The binder covers a surface of a PqqD family protein from Longimicrobium that spans several strands and continues onto neighbouring helices. It is a 94-residue minibinder that lays its own helices against the strands and reaches the helical part of the target with a long loop.

Target sequence: MTHARPLDATSRIVAAGDQVSTELEGEAVILHLGDGIYYGLNAVGARLWSLLEEPRAVAELRDALVADYEVDAETAERDVIELMDELMERGLVEPATDG

Starting binder sequence: SMLYEFFKQVENENIRKLILKMISKVLGRPIKEEDELSEEEIETLKEFLKKQMKYIYKQNSPDPKKKNKLGGFLPYIPKSLKKALEKLFKMLNQ

A model of the two together, with the target as the first chain:
């Protein structure tokens, strides 16, 4: 519907409301209620998914990865943006509401 | 209740939680394992699961080697979850 501008470090994102999820063996399993399709995220993606229960900036997600894994900030930011784009395309995350 | 009897058969607690969350969202109210469902609610859930089963049976298992660095973002349903959903669907149609 609405075309968002490319994501950057200041972009705020939150898990969409039209989904439910659980953790199975360290991975996330997510059901998108609108399409009825199940999606999986590995342990790293599941960690980010859990943080998105609350609105987060891309920079916050990046910093969480840098803190927890052996990855530099530039690579982490790029990989976060790539994942968020994929999740947003499937309606699993959305831009956080403006105040 | 039907839900109580169904959930007794699902051993994995996280699968039970996911299915409860699904049912609650589909029906628009909080659902507990022991709750009774109205006939209207049963029909609503049956229609949702019918659509879901159609997609589940058509999905190919993704190649795990194709996941991106941060995680697989591919259609994916664990076998144990699929079995639980099939059982729920059968019970709703009895």
């Amino acid at each position: 519907m609405t075309h968002a501008r490319p994501l950057d470090a200041t972009s705020r994102i939150v898990a969409a409301g039209d989904q439910v999820s659980t953790e199975l063996e360290g991975e996330a399993v997510i059901l998108h209620l609108g399409d009825g399709i199940y999606y999986g995220l590995n342990a790293v993606g599941a960690r980010l998914w859990s943080l998105l229960e609350e609105p987060r900036a891309v920079a916050e997600l990046r910093d969480a990865l840098v803190a927890d894994y052996e990855v530099d900030a530039e690579t982490a930011e790029r990989d976060v943006i790539e994942l968020m784009d994929e999740l947003m395309e499937r309606g699993l995350v959305e831009p956080a509401t403006d105040g | 209740s039907m839900l109580y009897e169904f959930f007794k058969q699902v051993e994995n607690e996280n699968i039970r939680k996911l299915i409860l969350k699904m049912i609650s969202k589909v029906l628009g109210r909080p659902i507990k394992e022991e709750d009774e469902l109205s006939e209207e609610e049963i029909e609503t859930l049956k229609e949702f699961l019918k659509k879901q089963m159609k997609y589940i049976y058509k999905q190919n298992s993704p190649d795990p080697k194709k996941k991106n660095k941060l995680g697989g973002f591919l259609p994916y349903i664990p076998k144990s979850l699929k079995k639980a959903l099939e059982k729920l669907f059968k019970m709703l149609n009895q």

All structures and outcomes described here are computed predictions, and none has been checked by experiment. Each design makes one substitution in the parent, the best design up to that point.

Changing F to I at position 73, in the long loop, is predicted to be advantageous. Isoleucine keeps the phenylalanine's contacts with target Y39, E86, L87, R90 and L92, adds L41, and hydrogen bonds to E86 through its backbone. A compact, branched side chain probably fits this largely nonpolar pocket better than a flat ring. This design becomes the parent.

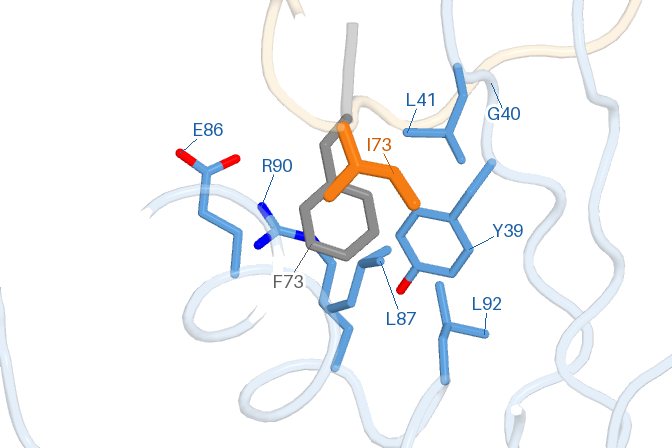
F to I at position 73, with the old side chain gray, the new one orange, and target residues including Y39, L41 and L87 blue. The close-ups each come from a single predicted structure, whose polar contacts are dashed; some don't hold up in repeat predictions, and the text doesn't count them.

Substituting Y to D at position 76 is predicted to be damaging. The tyrosine lies against target G40 and pairs backbone to backbone with Y38, whereas aspartate makes no lasting contact. The ring may help hold the loop along the target strand.

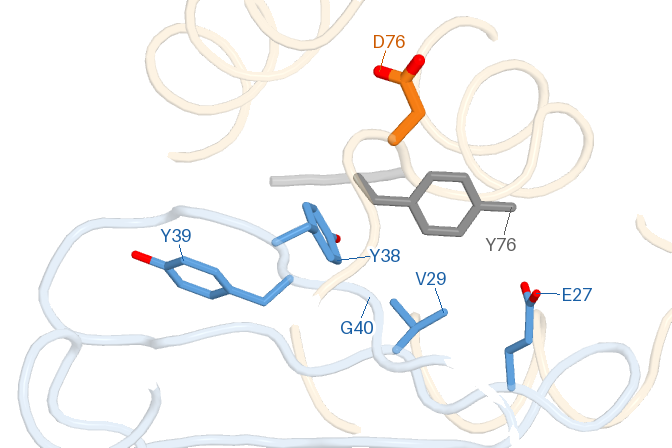
Y to D at position 76, beside target Y38, Y39 and G40.

In the third helix, Q to I at position 52 is predicted to be tolerated, with no net gain. A hydrogen bond to target Y38 is lost, while packing against Y38 persists and extends to L31. The exchange appears roughly even, and the parent keeps glutamine.

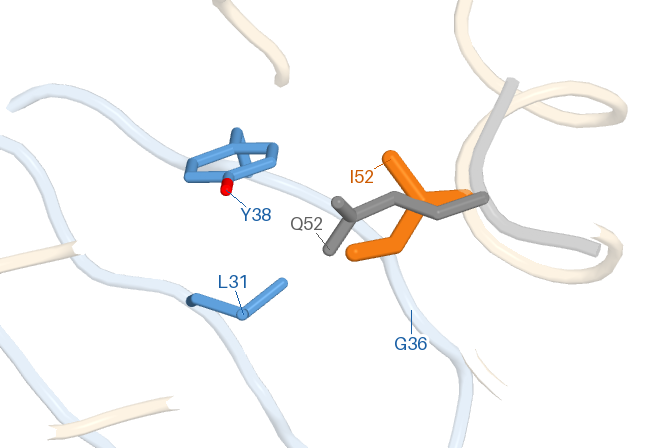
Q to I at position 52, with target L31, G36 and Y38.

The design with Y to V at position 76 is predicted to be damaging. Like aspartate, valine loses both the backbone pairing with target Y38 and the contact with G40. Since charged and nonpolar replacements both do this, tyrosine's size or shape is probably what matters.

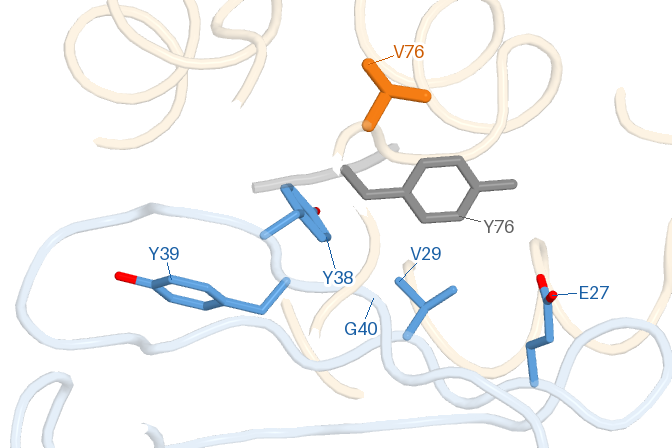
Y to V at position 76, near target V29, Y38 and G40.

Changing L to A at position 74 is predicted to be advantageous. Both residues form a backbone hydrogen bond with target G40, but with alanine the adjacent binder P75 also reaches target I37. The smaller side chain may let the loop settle more closely. A74 is carried forward with I73.

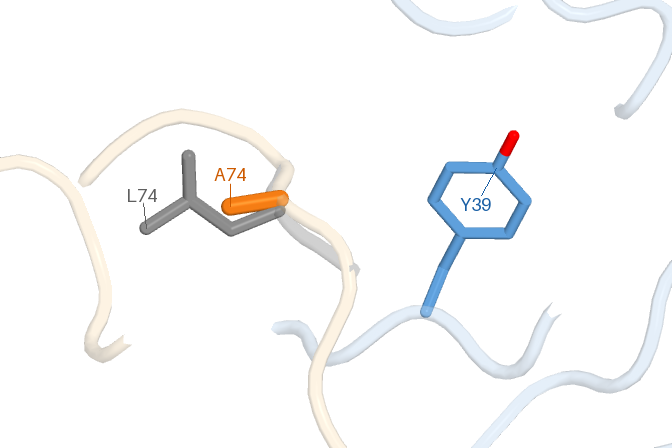
L to A at position 74, next to target Y39.

In the second helix, K to I at position 25 is predicted to be severely damaging. Lysine rests on target V20 and L33, while isoleucine meets L33, D35 and G36 in a shifted binding pose. Binder N14 loses its backbone-mediated hydrogen bonds with target T22 and E23, and the new contacts, including a different bond to T22, apparently do not compensate.

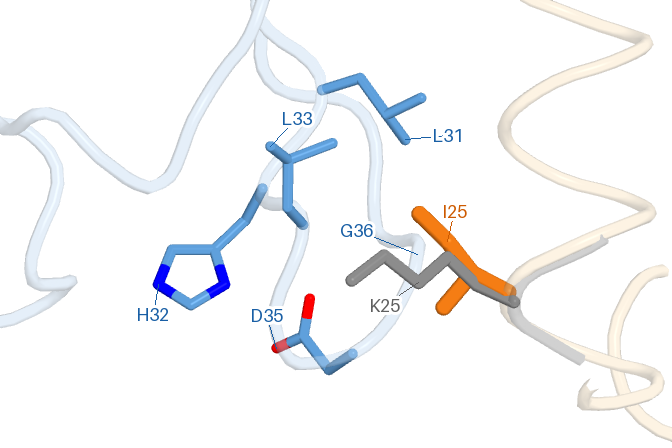
K to I at position 25, with the old binder overlaid on the new pose near target L33, D35 and G36.

Substituting I to S at position 73 is predicted to be damaging. Packing against target Y39, L41, E86, L87 and R90 gives way to a backbone hydrogen bond to R90. Serine is probably too small and polar to fill the pocket.

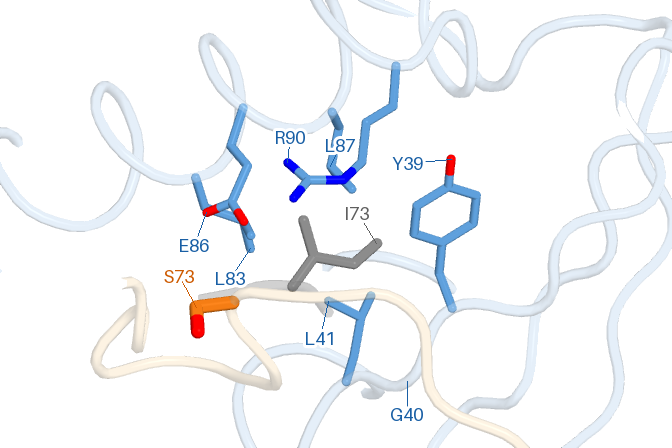
I to S at position 73, among target Y39, L41, L87 and R90.

The substitution L to H at position 70 is predicted to be damaging. Leucine reaches from the loop to target V44, L48, L65, D79 and L83, and its backbone bonds to N42. Histidine instead touches target V71 and D79, hydrogen bonding to the latter, which seems a poor trade for hydrophobic burial.

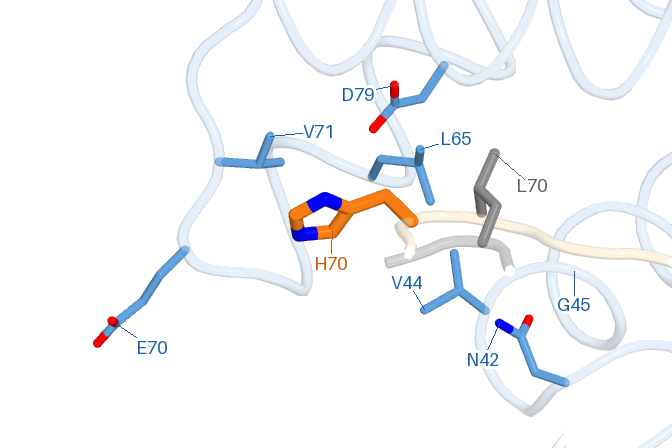
L to H at position 70, with target V44, L65, V71 and D79.

Changing I to E at position 73 is predicted to be damaging. Glutamate gives up the pocket contacts and makes only a backbone bond with target G40, while binder A74 loses its own bond to that residue. The cost of burying a charge, especially near target E86, is a plausible cause.

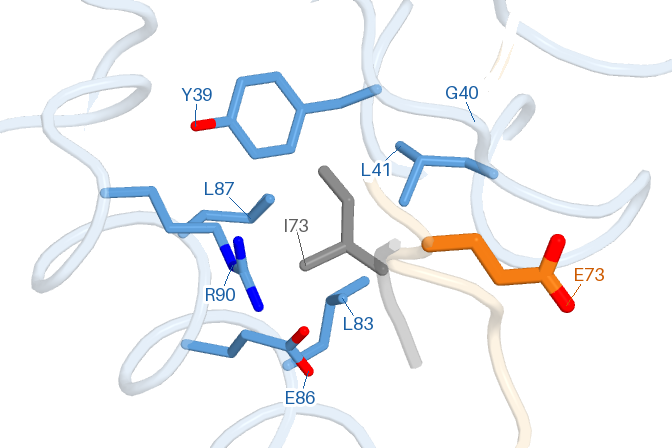
I to E at position 73, near target G40, E86 and R90.

The design carrying K to L at position 25 is predicted to be damaging. Leucine still contacts target V20 and L33, but binder K21 loses its hydrogen bond to the backbone of target S21. Taken with the isoleucine result, this suggests that lysine's flexibility or charge contributes something beyond nonpolar packing.

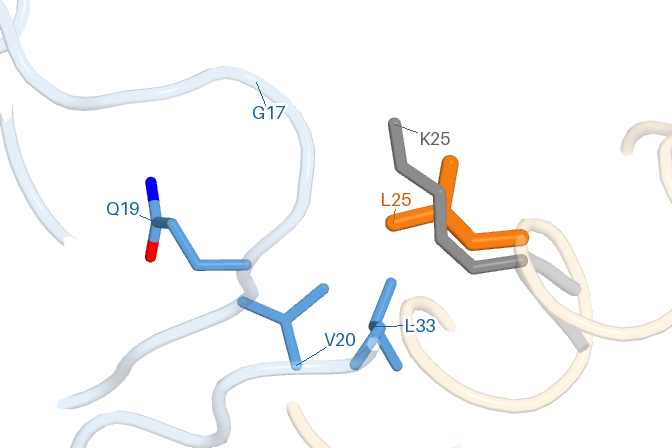
K to L at position 25, beside target V20 and L33.

Substituting I to Y at position 73 is predicted to be severely damaging. The pocket contacts vanish, replaced by a backbone bond with target G40. Because phenylalanine does occupy this pocket in the starting design, tyrosine's extra hydroxyl may be hard to accommodate, although those two designs also differ at position 74.

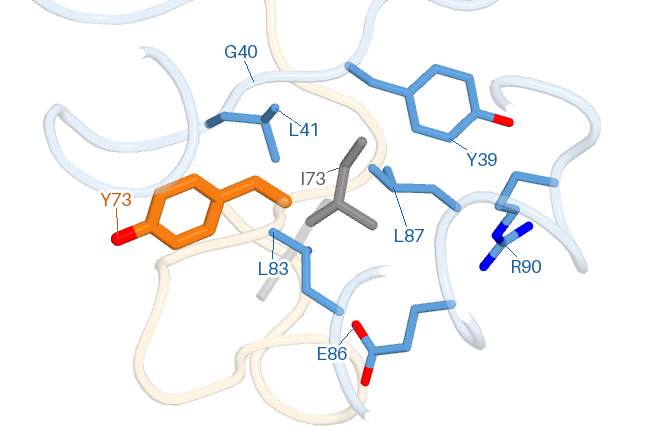
I to Y at position 73, with target Y39, G40, L41 and L87.

In the long loop, K to Y at position 66 is predicted to be tolerated, leaving the design about level with the parent. Lysine's salt bridges to target E82 and E86 disappear, and tyrosine finds no stable partner. These charge pairs may contribute little, or gains elsewhere, such as binder P64 against target L41, may offset their loss. The substitution is not retained.

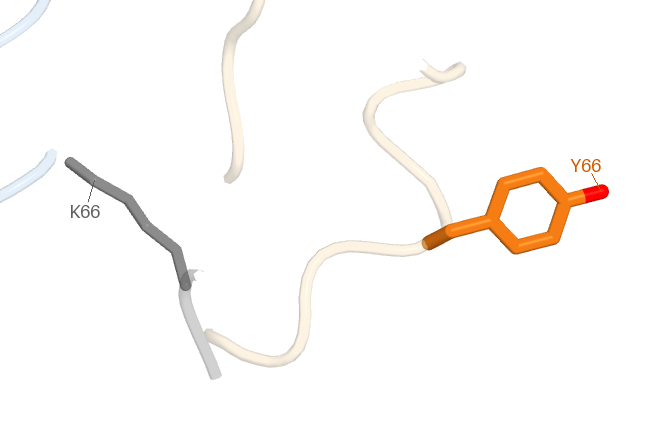
K to Y at position 66, with the old binder superimposed on the new pose.

Changing D to S at position 35 is predicted to be advantageous. Neither residue at this loop position has a persistent contact with the target. Elsewhere, binder Y57 now lies against target I37 and Y38 and hydrogen bonds to the Y38 backbone, but the contacts do not explain how the substitution would cause this. S35 joins I73 and A74 in the parent.

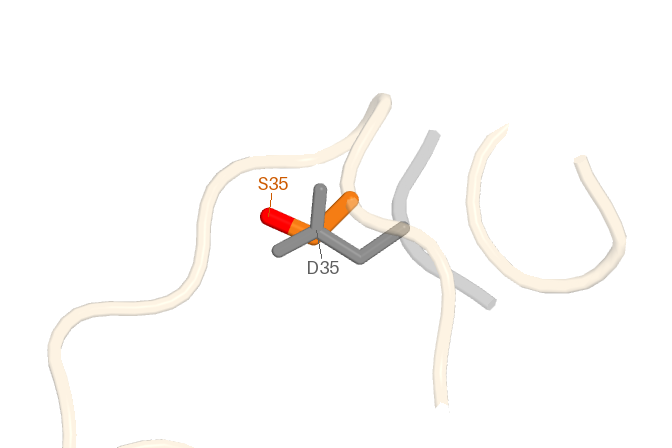
D to S at position 35, with no target residue near enough to show.

In the second helix, N to L at position 14 is predicted to be severely damaging. Asparagine contacts target T22, bonds to it through its backbone, and also bonds to the backbone of E23. Leucine, whose side chain cannot hydrogen bond, touches only target L24. The loss of this polar anchor probably matters, and binder Y57 loses its contacts as well.

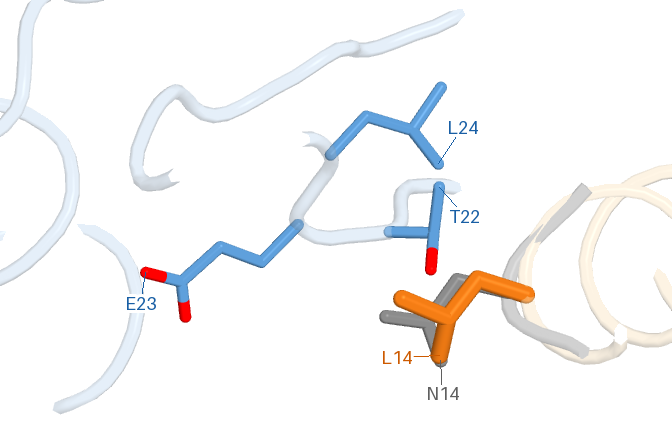
N to L at position 14, along target T22, E23 and L24.

The substitution A to D at position 74 is predicted to be damaging. The backbone bond to target G40 survives, but binder Y57 disengages from target I37 and Y38. Leucine, alanine and aspartate all make the same direct contact, so the preference for alanine may reflect loop shape.

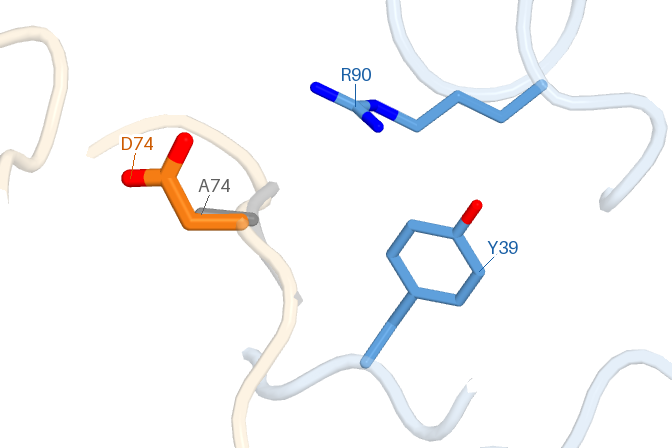
A to D at position 74, with target Y39 and R90.

Changing N to K at position 68 is predicted to be severely damaging. Asparagine sits against target D79 and hydrogen bonds to it, whereas lysine holds no contact despite its complementary charge. A short polar side chain seems to suit the geometry better. Binder Y57 again loses its contacts, so the penalty may not be wholly local.

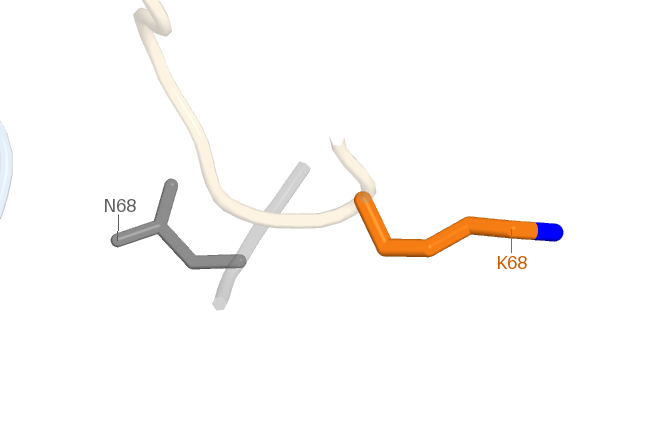
N to K at position 68, with the old binder laid over the new pose.

The best design overall combines D to S at position 35, F to I at position 73 and L to A at position 74. It is predicted to be far better than the starting design, and its interface is modelled with confidence.

Final binder sequence: SMLYEFFKQVENENIRKLILKMISKVLGRPIKEESELSEEEIETLKEFLKKQMKYIYKQNSPDPKKKNKLGGIAPYIPKSLKKALEKLFKMLNQ

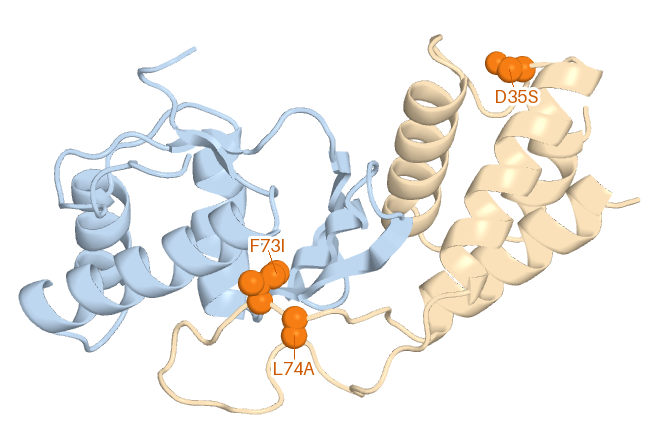
The final complex, with the target pale blue, the binder pale orange and the substituted side chains as orange spheres.

On the helical side of this target, the predictions favor aliphatic anchors: binder L70 against target V44, L48 and L83, and binder I73 in the pocket lined by target Y39, L41, L87 and L92. Next to these they favor a small alanine at 74 and a tyrosine at 76, whose backbones pair with target G40 and Y38. Short polar side chains are preferred at 14 and 68, where asparagines bond to target T22 and E23 and to target D79, respectively. Lysine is favored at 25 and, apparently indirectly, serine at 35, while 52 and 66 each accept the replacement tried. The predictions argue against polar, charged or tyrosine side chains at 73, histidine at 70, aspartate at 74, smaller residues at 76, aliphatic replacements at 14 or 25, and lysine at 68.